Mutating a nanobody against a DegV family protein

The target is a DegV family protein from Streptococcus: MTKNKIVTDSSITIEPQVVEDLEITIVPLSVMVDGVVYSDADLKEGEFLHLMQSSKNLPKTSQPPVGVFAEIFETLGETADKIISIHMSHALSGTVEAARQGATLANVDVTVIDSSFTDQALKFQVVEAAKLAKEGADF

The starting nanobody, numbered sequentially along its chain: DVQLVESGGGVVQPGGSLRLSCVASGYTVSAGGMGWYRQAPGKEREKVAHIFRVGLTDYADSAKGRFTISRDESKNTVYLQMNSLRPEDTAAYYCRALDIDVRKDYWGQGTLVTVSS

Modelled complex:
Amino acid sequence: MTKNKIVTDSSITIEPQVVEDLEITIVPLSVMVDGVVYSDADLKEGEFLHLMQSSKNLPKTSQPPVGVFAEIFETLGETADKIISIHMSHALSGTVEAARQGATLANVDVTVIDSSFTDQALKFQVVEAAKLAKEGADF
Amino acid sequence: DVQLVESGGGVVQPGGSLRLSCVASGYTVSAGGMGWYRQAPGKEREKVAHIFRVGLTDYADSAKGRFTISRDESKNTVYLQMNSLRPEDTAAYYCRALDIDVRKDYWGQGTLVTVSS
Repeated sequence: MTKNKIVTDSSITIEPQVVEDLEITIVPLSVMVDGVVYSDADLKEGEFLHLMQSSKNLPKTSQPPVGVFAEIFETLGETADKIISIHMSHALSGTVEAARQGATLANVDVTVIDSSFTDQALKFQVVEAAKLAKEGADF
Repeated sequence: DVQLVESGGGVVQPGGSLRLSCVASGYTVSAGGMGWYRQAPGKEREKVAHIFRVGLTDYADSAKGRFTISRDESKNTVYLQMNSLRPEDTAAYYCRALDIDVRKDYWGQGTLVTVSS
């Protein structure tokens, strides 16, 4: 049976239960505060607000590092035939490009898709792809 | 010089629990990916669980809902909590460190888990 895995980034607005049920992997964006880079996943309740309150400059989000994508794609690819990685519009972020660069480093079949959207429109595309993957569809 | 040392293996009855530990030296457990793999007699080594440097986790289908990978940066240690153990979980369990930035794998020597009545 073909096993396809679905990856997206944390610009998606999606319910945690749906992520778990559909086995979606969400790659956290990077957050930069006063020149220090954090992963979106490392910032717990209250930590982001504290950084905003204590920082000299407003925090900025940016694409995940290429190495983060490479690790994820290679590791997930050990138990998948293909990875479909769907990301927010290139017009909003370099995340799609970072994912593409990570995919060139991965020793697994990765298709990277620019969704042209973010937020809930991104959710629709990701959820549809994940439902098809659970049904065993070829991509 | 990277070294990974596993511990916590042993003999346990079906339905039991074990917690495996992997202590790293020469490698910070949050600097790259860390994982647990296992090899049963006559079978190929297979992924059981992985924790990514960004904190995400991934599990083999056989481990989901029963096993939990975690890490403790203060002790430079990665854990595998194994619950509801079954005879088919009997294997040598290996810790892996994945340094994607230099594209190198590091492996421990393994710890044996036996699940039998």

All structures and binding effects here are computed, not measured.

1. What happens when the nanobody takes leucine in place of Gly32, tryptophan in place of Phe52 and glycine in place of Asp58? It becomes a much poorer predicted binder, with no reliable pose. In CDR2, Phe52 lay against the target's helical Glu71, Ile72 and Thr75, while Asp58 formed a salt bridge with its Lys5. Tryptophan may be too bulky, and glycine cannot supply that charge.

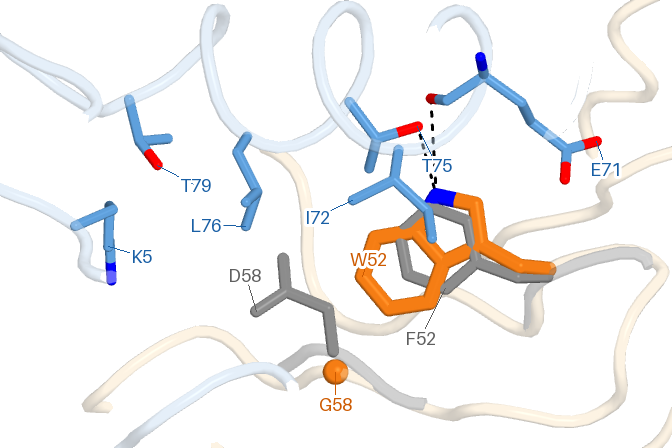
Binder Phe52 to tryptophan and Asp58 to glycine near target Lys5, Ile72 and Thr75, with old side chains gray, new ones orange and target residues blue. Dashes in these pictures mark polar contacts in a single prediction; the text goes by what most predictions agree on, which may be fewer bonds.

2. How does the starting design fare with tryptophan in place of Phe52, tyrosine in place of Arg53 and phenylalanine in place of Leu56? Again it is a far poorer predicted binder. Arg53 had a salt bridge to target Glu71, and the variant cannot be placed with confidence. Three larger rings in CDR2 may crowd the interface.

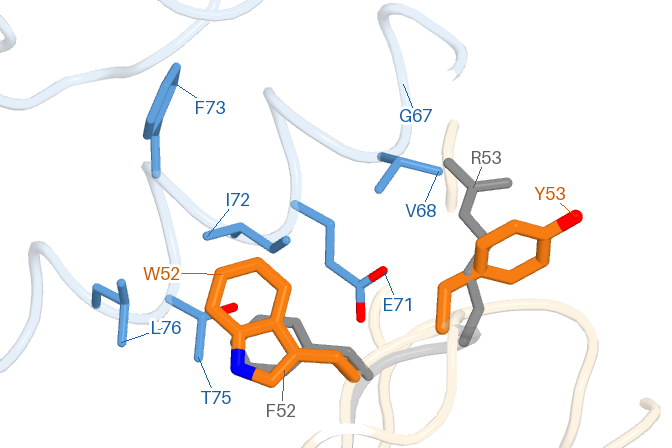
Binder Phe52 to tryptophan and Arg53 to tyrosine, overlaid on the earlier pose by target Gly67, Glu71 and Ile72.

3. What about arginine in place of Gly33, in CDR1, with threonine in place of Phe52? The result is a much poorer predicted binder. Arg33 gains a salt bridge to target Glu78, but the smaller Thr52 loses target Ile72, and framework Tyr37 loses its hydrogen bond to Glu78. New polar contacts apparently do not cover these losses.

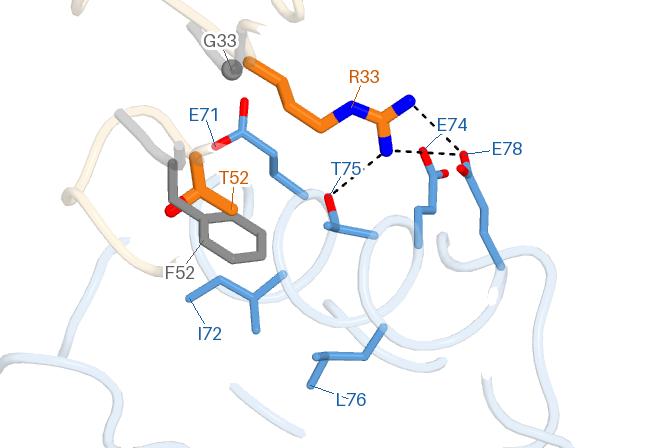
Binder Gly33 to arginine and Phe52 to threonine, with target Glu71, Ile72, Thr75 and Glu78.

4. What follows from tyrosine in place of His50 and glutamine in place of Arg53, both in CDR2? This gives a better predicted binder, which becomes the running best. Tyr50 keeps histidine's hydrogen bond to target Glu71 and its contact with Thr75, and also rests against Glu71. Gln53 gives up the salt bridge but keeps the backbone hydrogen bond to Glu71. The larger ring's fuller contact may explain the gain.

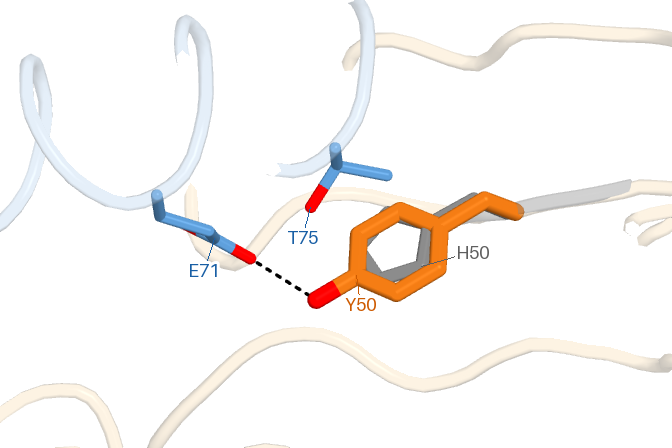
Binder His50 to tyrosine, beside target Glu71 and Thr75.

5. Does it matter if the running best has glutamate in place of both Met34 in CDR1 and Asp105 in CDR3? Yes, it is a better predicted binder, and both mutations are carried forward. Neither position touches the target consistently, before or after, and binder Asp58 loses its salt bridge to target Lys5. The contacts do not explain this result.

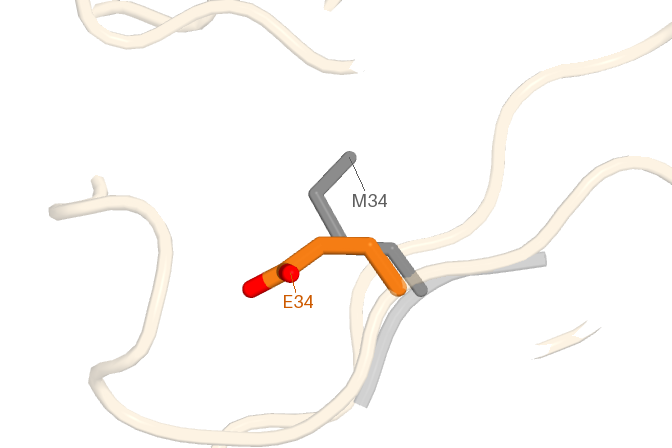
Binder Met34 to glutamate, with no target residue near enough to draw.

6. What is the effect of glutamine in place of Gly32 and alanine in place of Arg103? A far poorer predicted binder emerges, its position uncertain. Gly32 only grazed the target, but Arg103 in CDR3 formed a salt bridge with target Glu74, lay against target Leu105 and hydrogen-bonded to that leucine's backbone. Alanine lacks the necessary reach and charge.

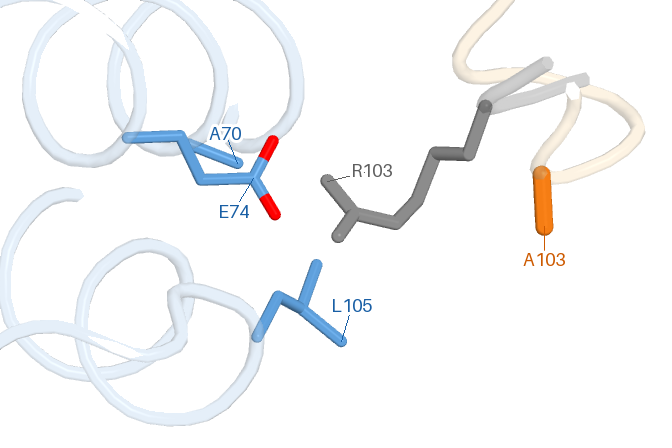
Binder Arg103 to alanine, overlaid on the earlier pose near target Glu74 and Leu105.

7. How does serine in place of both Asp58 and Arg103 compare? It makes a much poorer predicted binder, with no dependable pose. Asp58 had been touching target Leu76. Serine can hydrogen-bond, but is probably too short to replace arginine's links to target Glu74 and Leu105. Either mutation could be responsible.

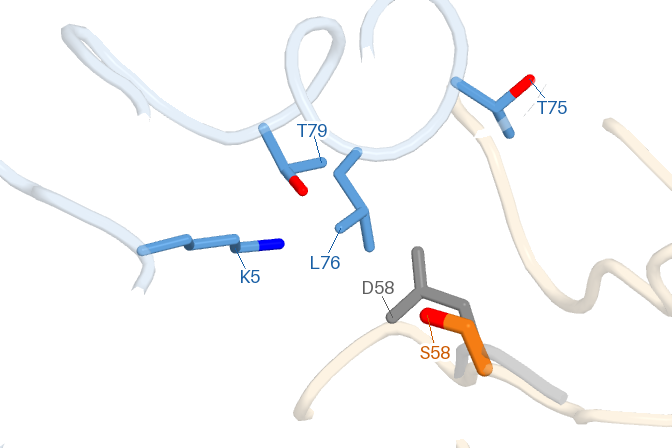
Binder Asp58 to serine, overlaid on the earlier pose near target Lys5 and Leu76.

8. What comes of arginine in place of both Gln53 and CDR3's Leu98? The variant is about as good a predicted binder, so the running best stands. Arg98 trades leucine's contact with target Glu71 for a salt bridge to Glu74 and a hydrogen bond to Thr75. Binder Asp58 regains target Lys5, but Arg103 stops resting against target Leu105, and Arg53 makes only the existing backbone bond. Gains and losses may cancel.

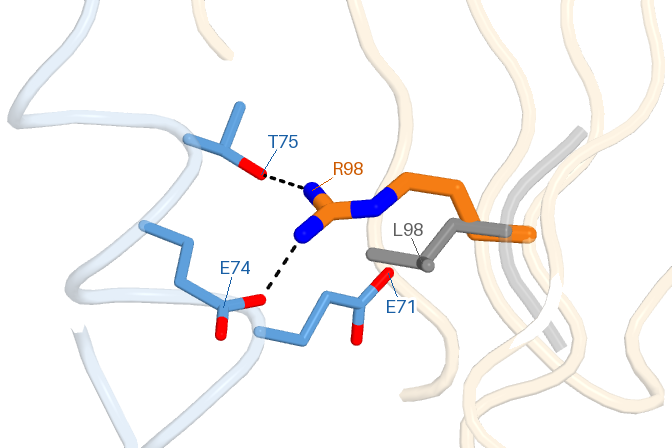
Binder Leu98 to arginine, with target Glu71, Glu74 and Thr75.

9. Where do threonine in place of Ile51 and methionine in place of Asp58 lead? They yield a far poorer predicted binder that cannot be reliably positioned. Methionine might suit target Leu76, but offers no charge to nearby Lys5. Ile51 scarcely met the target, so any harm from threonine may come through the shape of CDR2.

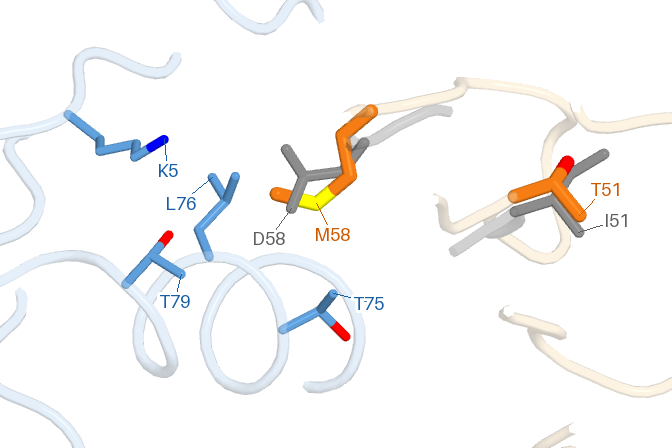
Binder Ile51 to threonine and Asp58 to methionine, near target Lys5 and Leu76.

10. What does the next step do, with leucine in place of Gly33 and glutamine in place of Arg103? The nanobody is a much poorer predicted binder, its placement unresolved. Gly33's backbone hydrogen-bonded to target Glu71, where a side chain may intrude. Glutamine is polar but neutral, so it cannot reproduce arginine's salt bridge to target Glu74.

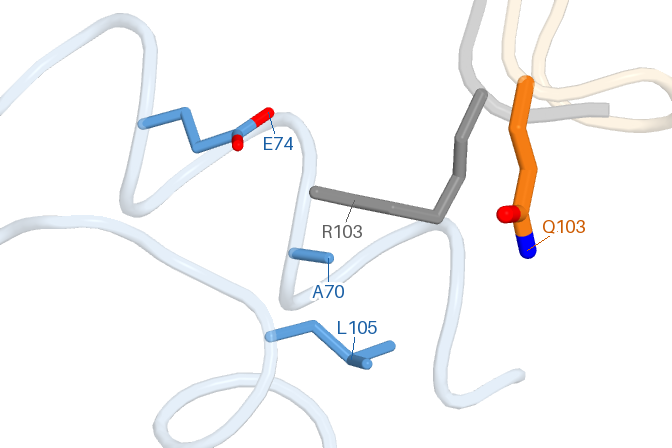
Binder Arg103 to glutamine, overlaid on the earlier pose by target Glu74 and Leu105.

11. And valine in place of Phe52, with phenylalanine in place of Ile100? This pair gives a far poorer predicted binder with no trustworthy pose. Phe52 covered target Glu71, Ile72, Thr75 and Leu76, while Ile100 in CDR3 met Gly67, Val68 and Glu71. Both positions stay hydrophobic, suggesting that size and shape matter too.

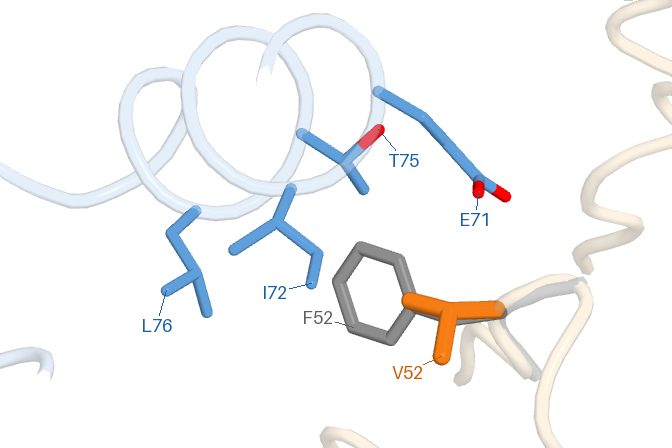
Binder Phe52 to valine, overlaid on the earlier pose near target Ile72, Thr75 and Leu76.

12. What results from tyrosine in place of Gly32, isoleucine in place of Leu56 and valine in place of Leu98? The design is a better predicted binder, and all three mutations join the running best. Leu56 only brushed the target, whereas Ile56 sits against its loop residue Pro28, perhaps helped by branching nearer the backbone. Tyr32 and Val98 make no lasting contact. Binder Asp58 recovers its salt bridge to target Lys5, while Gly33 loses its bond to target Glu71. No single mutation can be credited.

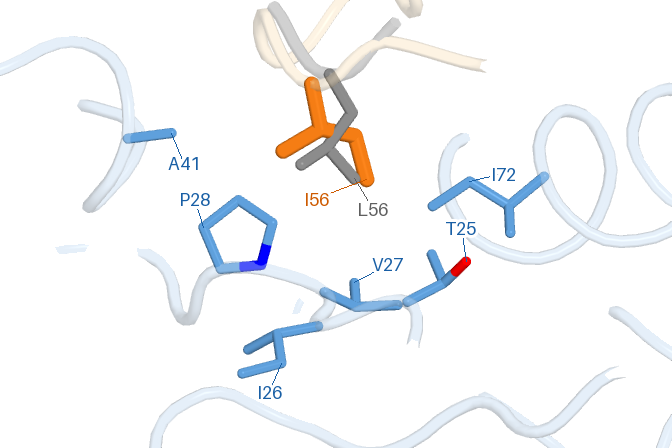
Binder Leu56 to isoleucine, with target Ile26, Pro28 and Ile72.

13. What happens with histidine in place of Tyr50 and leucine in place of Ile56? Restoring these starting residues makes a poorer predicted binder. His50 still hydrogen-bonds to target Glu71 but no longer lies against it, and Leu56 only skims target Pro28. Binder Lys47 and Arg96 also lose salt bridges to target Glu78. This supports Tyr50 and Ile56 as a pair, without separating them.

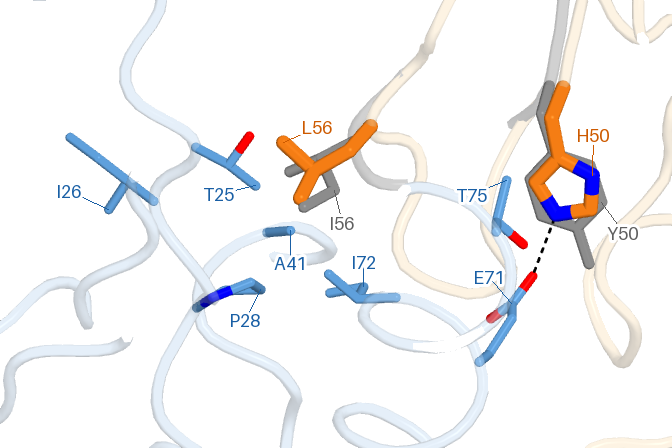
Binder Tyr50 to histidine and Ile56 to leucine, with target Pro28, Glu71 and Thr75.

14. How do histidine in place of Tyr50, alanine in place of Ile51 and glutamate in place of Asp58 fare? Together they make a much poorer predicted binder. His50 again covers less of target Glu71, but Glu58 keeps aspartate's contacts with target Lys5 and Leu76, and position 51 remains marginal. Such small contact changes do not explain so large a drop.

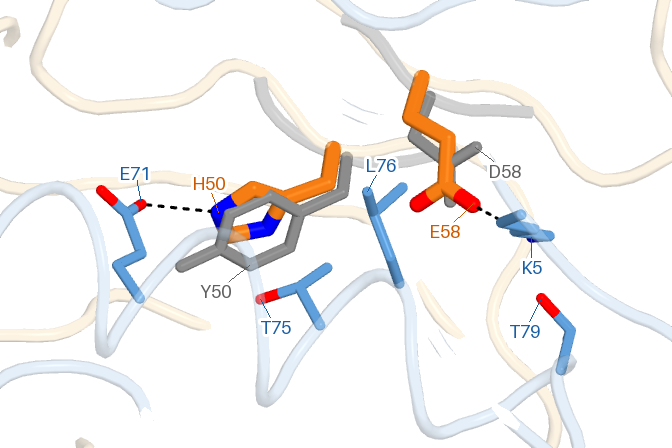
Binder Tyr50 to histidine and Asp58 to glutamate, with target Lys5, Glu71 and Leu76.

15. What about leucine in place of Tyr50 and tryptophan in place of Phe52? This is a far poorer predicted binder, with no clear binding position. Leucine cannot make tyrosine's hydrogen bond to target Glu71, and tryptophan may overfill the space beside Ile72 and Thr75.

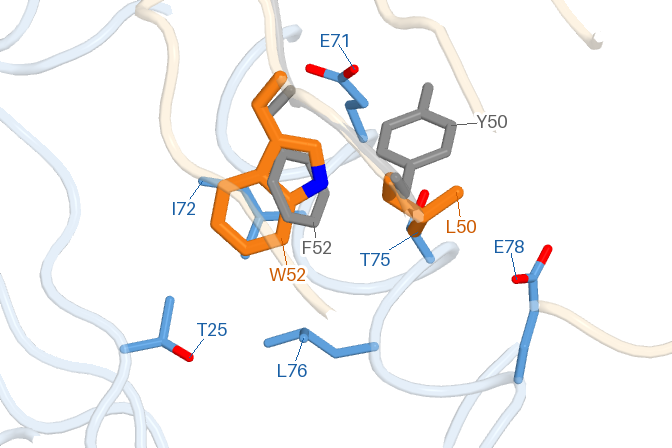
Binder Tyr50 to leucine and Phe52 to tryptophan, overlaid on the earlier pose near target Glu71, Ile72 and Thr75.

The overall best comes from step 12 and carries Tyr32, Glu34, Tyr50, Gln53, Ile56, Val98 and Glu105. It is a far better predicted binder than the start, with a confidently modelled interface.

Its sequence is: DVQLVESGGGVVQPGGSLRLSCVASGYTVSAYGEGWYRQAPGKEREKVAYIFQVGITDYADSAKGRFTISRDESKNTVYLQMNSLRPEDTAAYYCRAVDIDVRKEYWGQGTLVTVSS

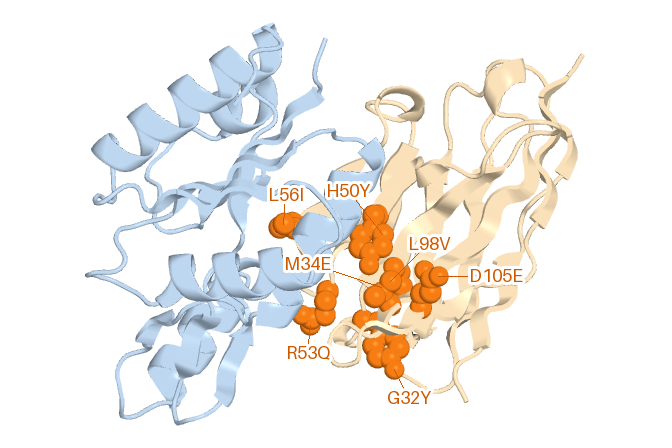
The final complex, with the target pale blue, the binder pale orange and side chains that differ from the start as orange spheres.

The predictions favor a binder that covers the target's helix from Gly67 to Glu78. At the center, they favor binder Tyr50 hydrogen-bonding to target Glu71, and Phe52 against Ile72, Thr75 and Leu76. Branched hydrophobic residues flank these: binder Val54 and Ile56 at target Pro28, and Ile100 at Gly67 and Val68.

Complementary charges surround this core. Binder Arg103 pairs with target Glu74, Lys47 and Arg96 with Glu78, Asp58 with Lys5, Asp61 with Lys3, and Lys64 with Glu23.

The predictions argue against resizing binder Phe52, removing Arg103's charge, or replacing Gly33, Ile51 or Asp58, though each was only changed alongside other mutations. Adding salt bridges is no sure route to a better predicted binder.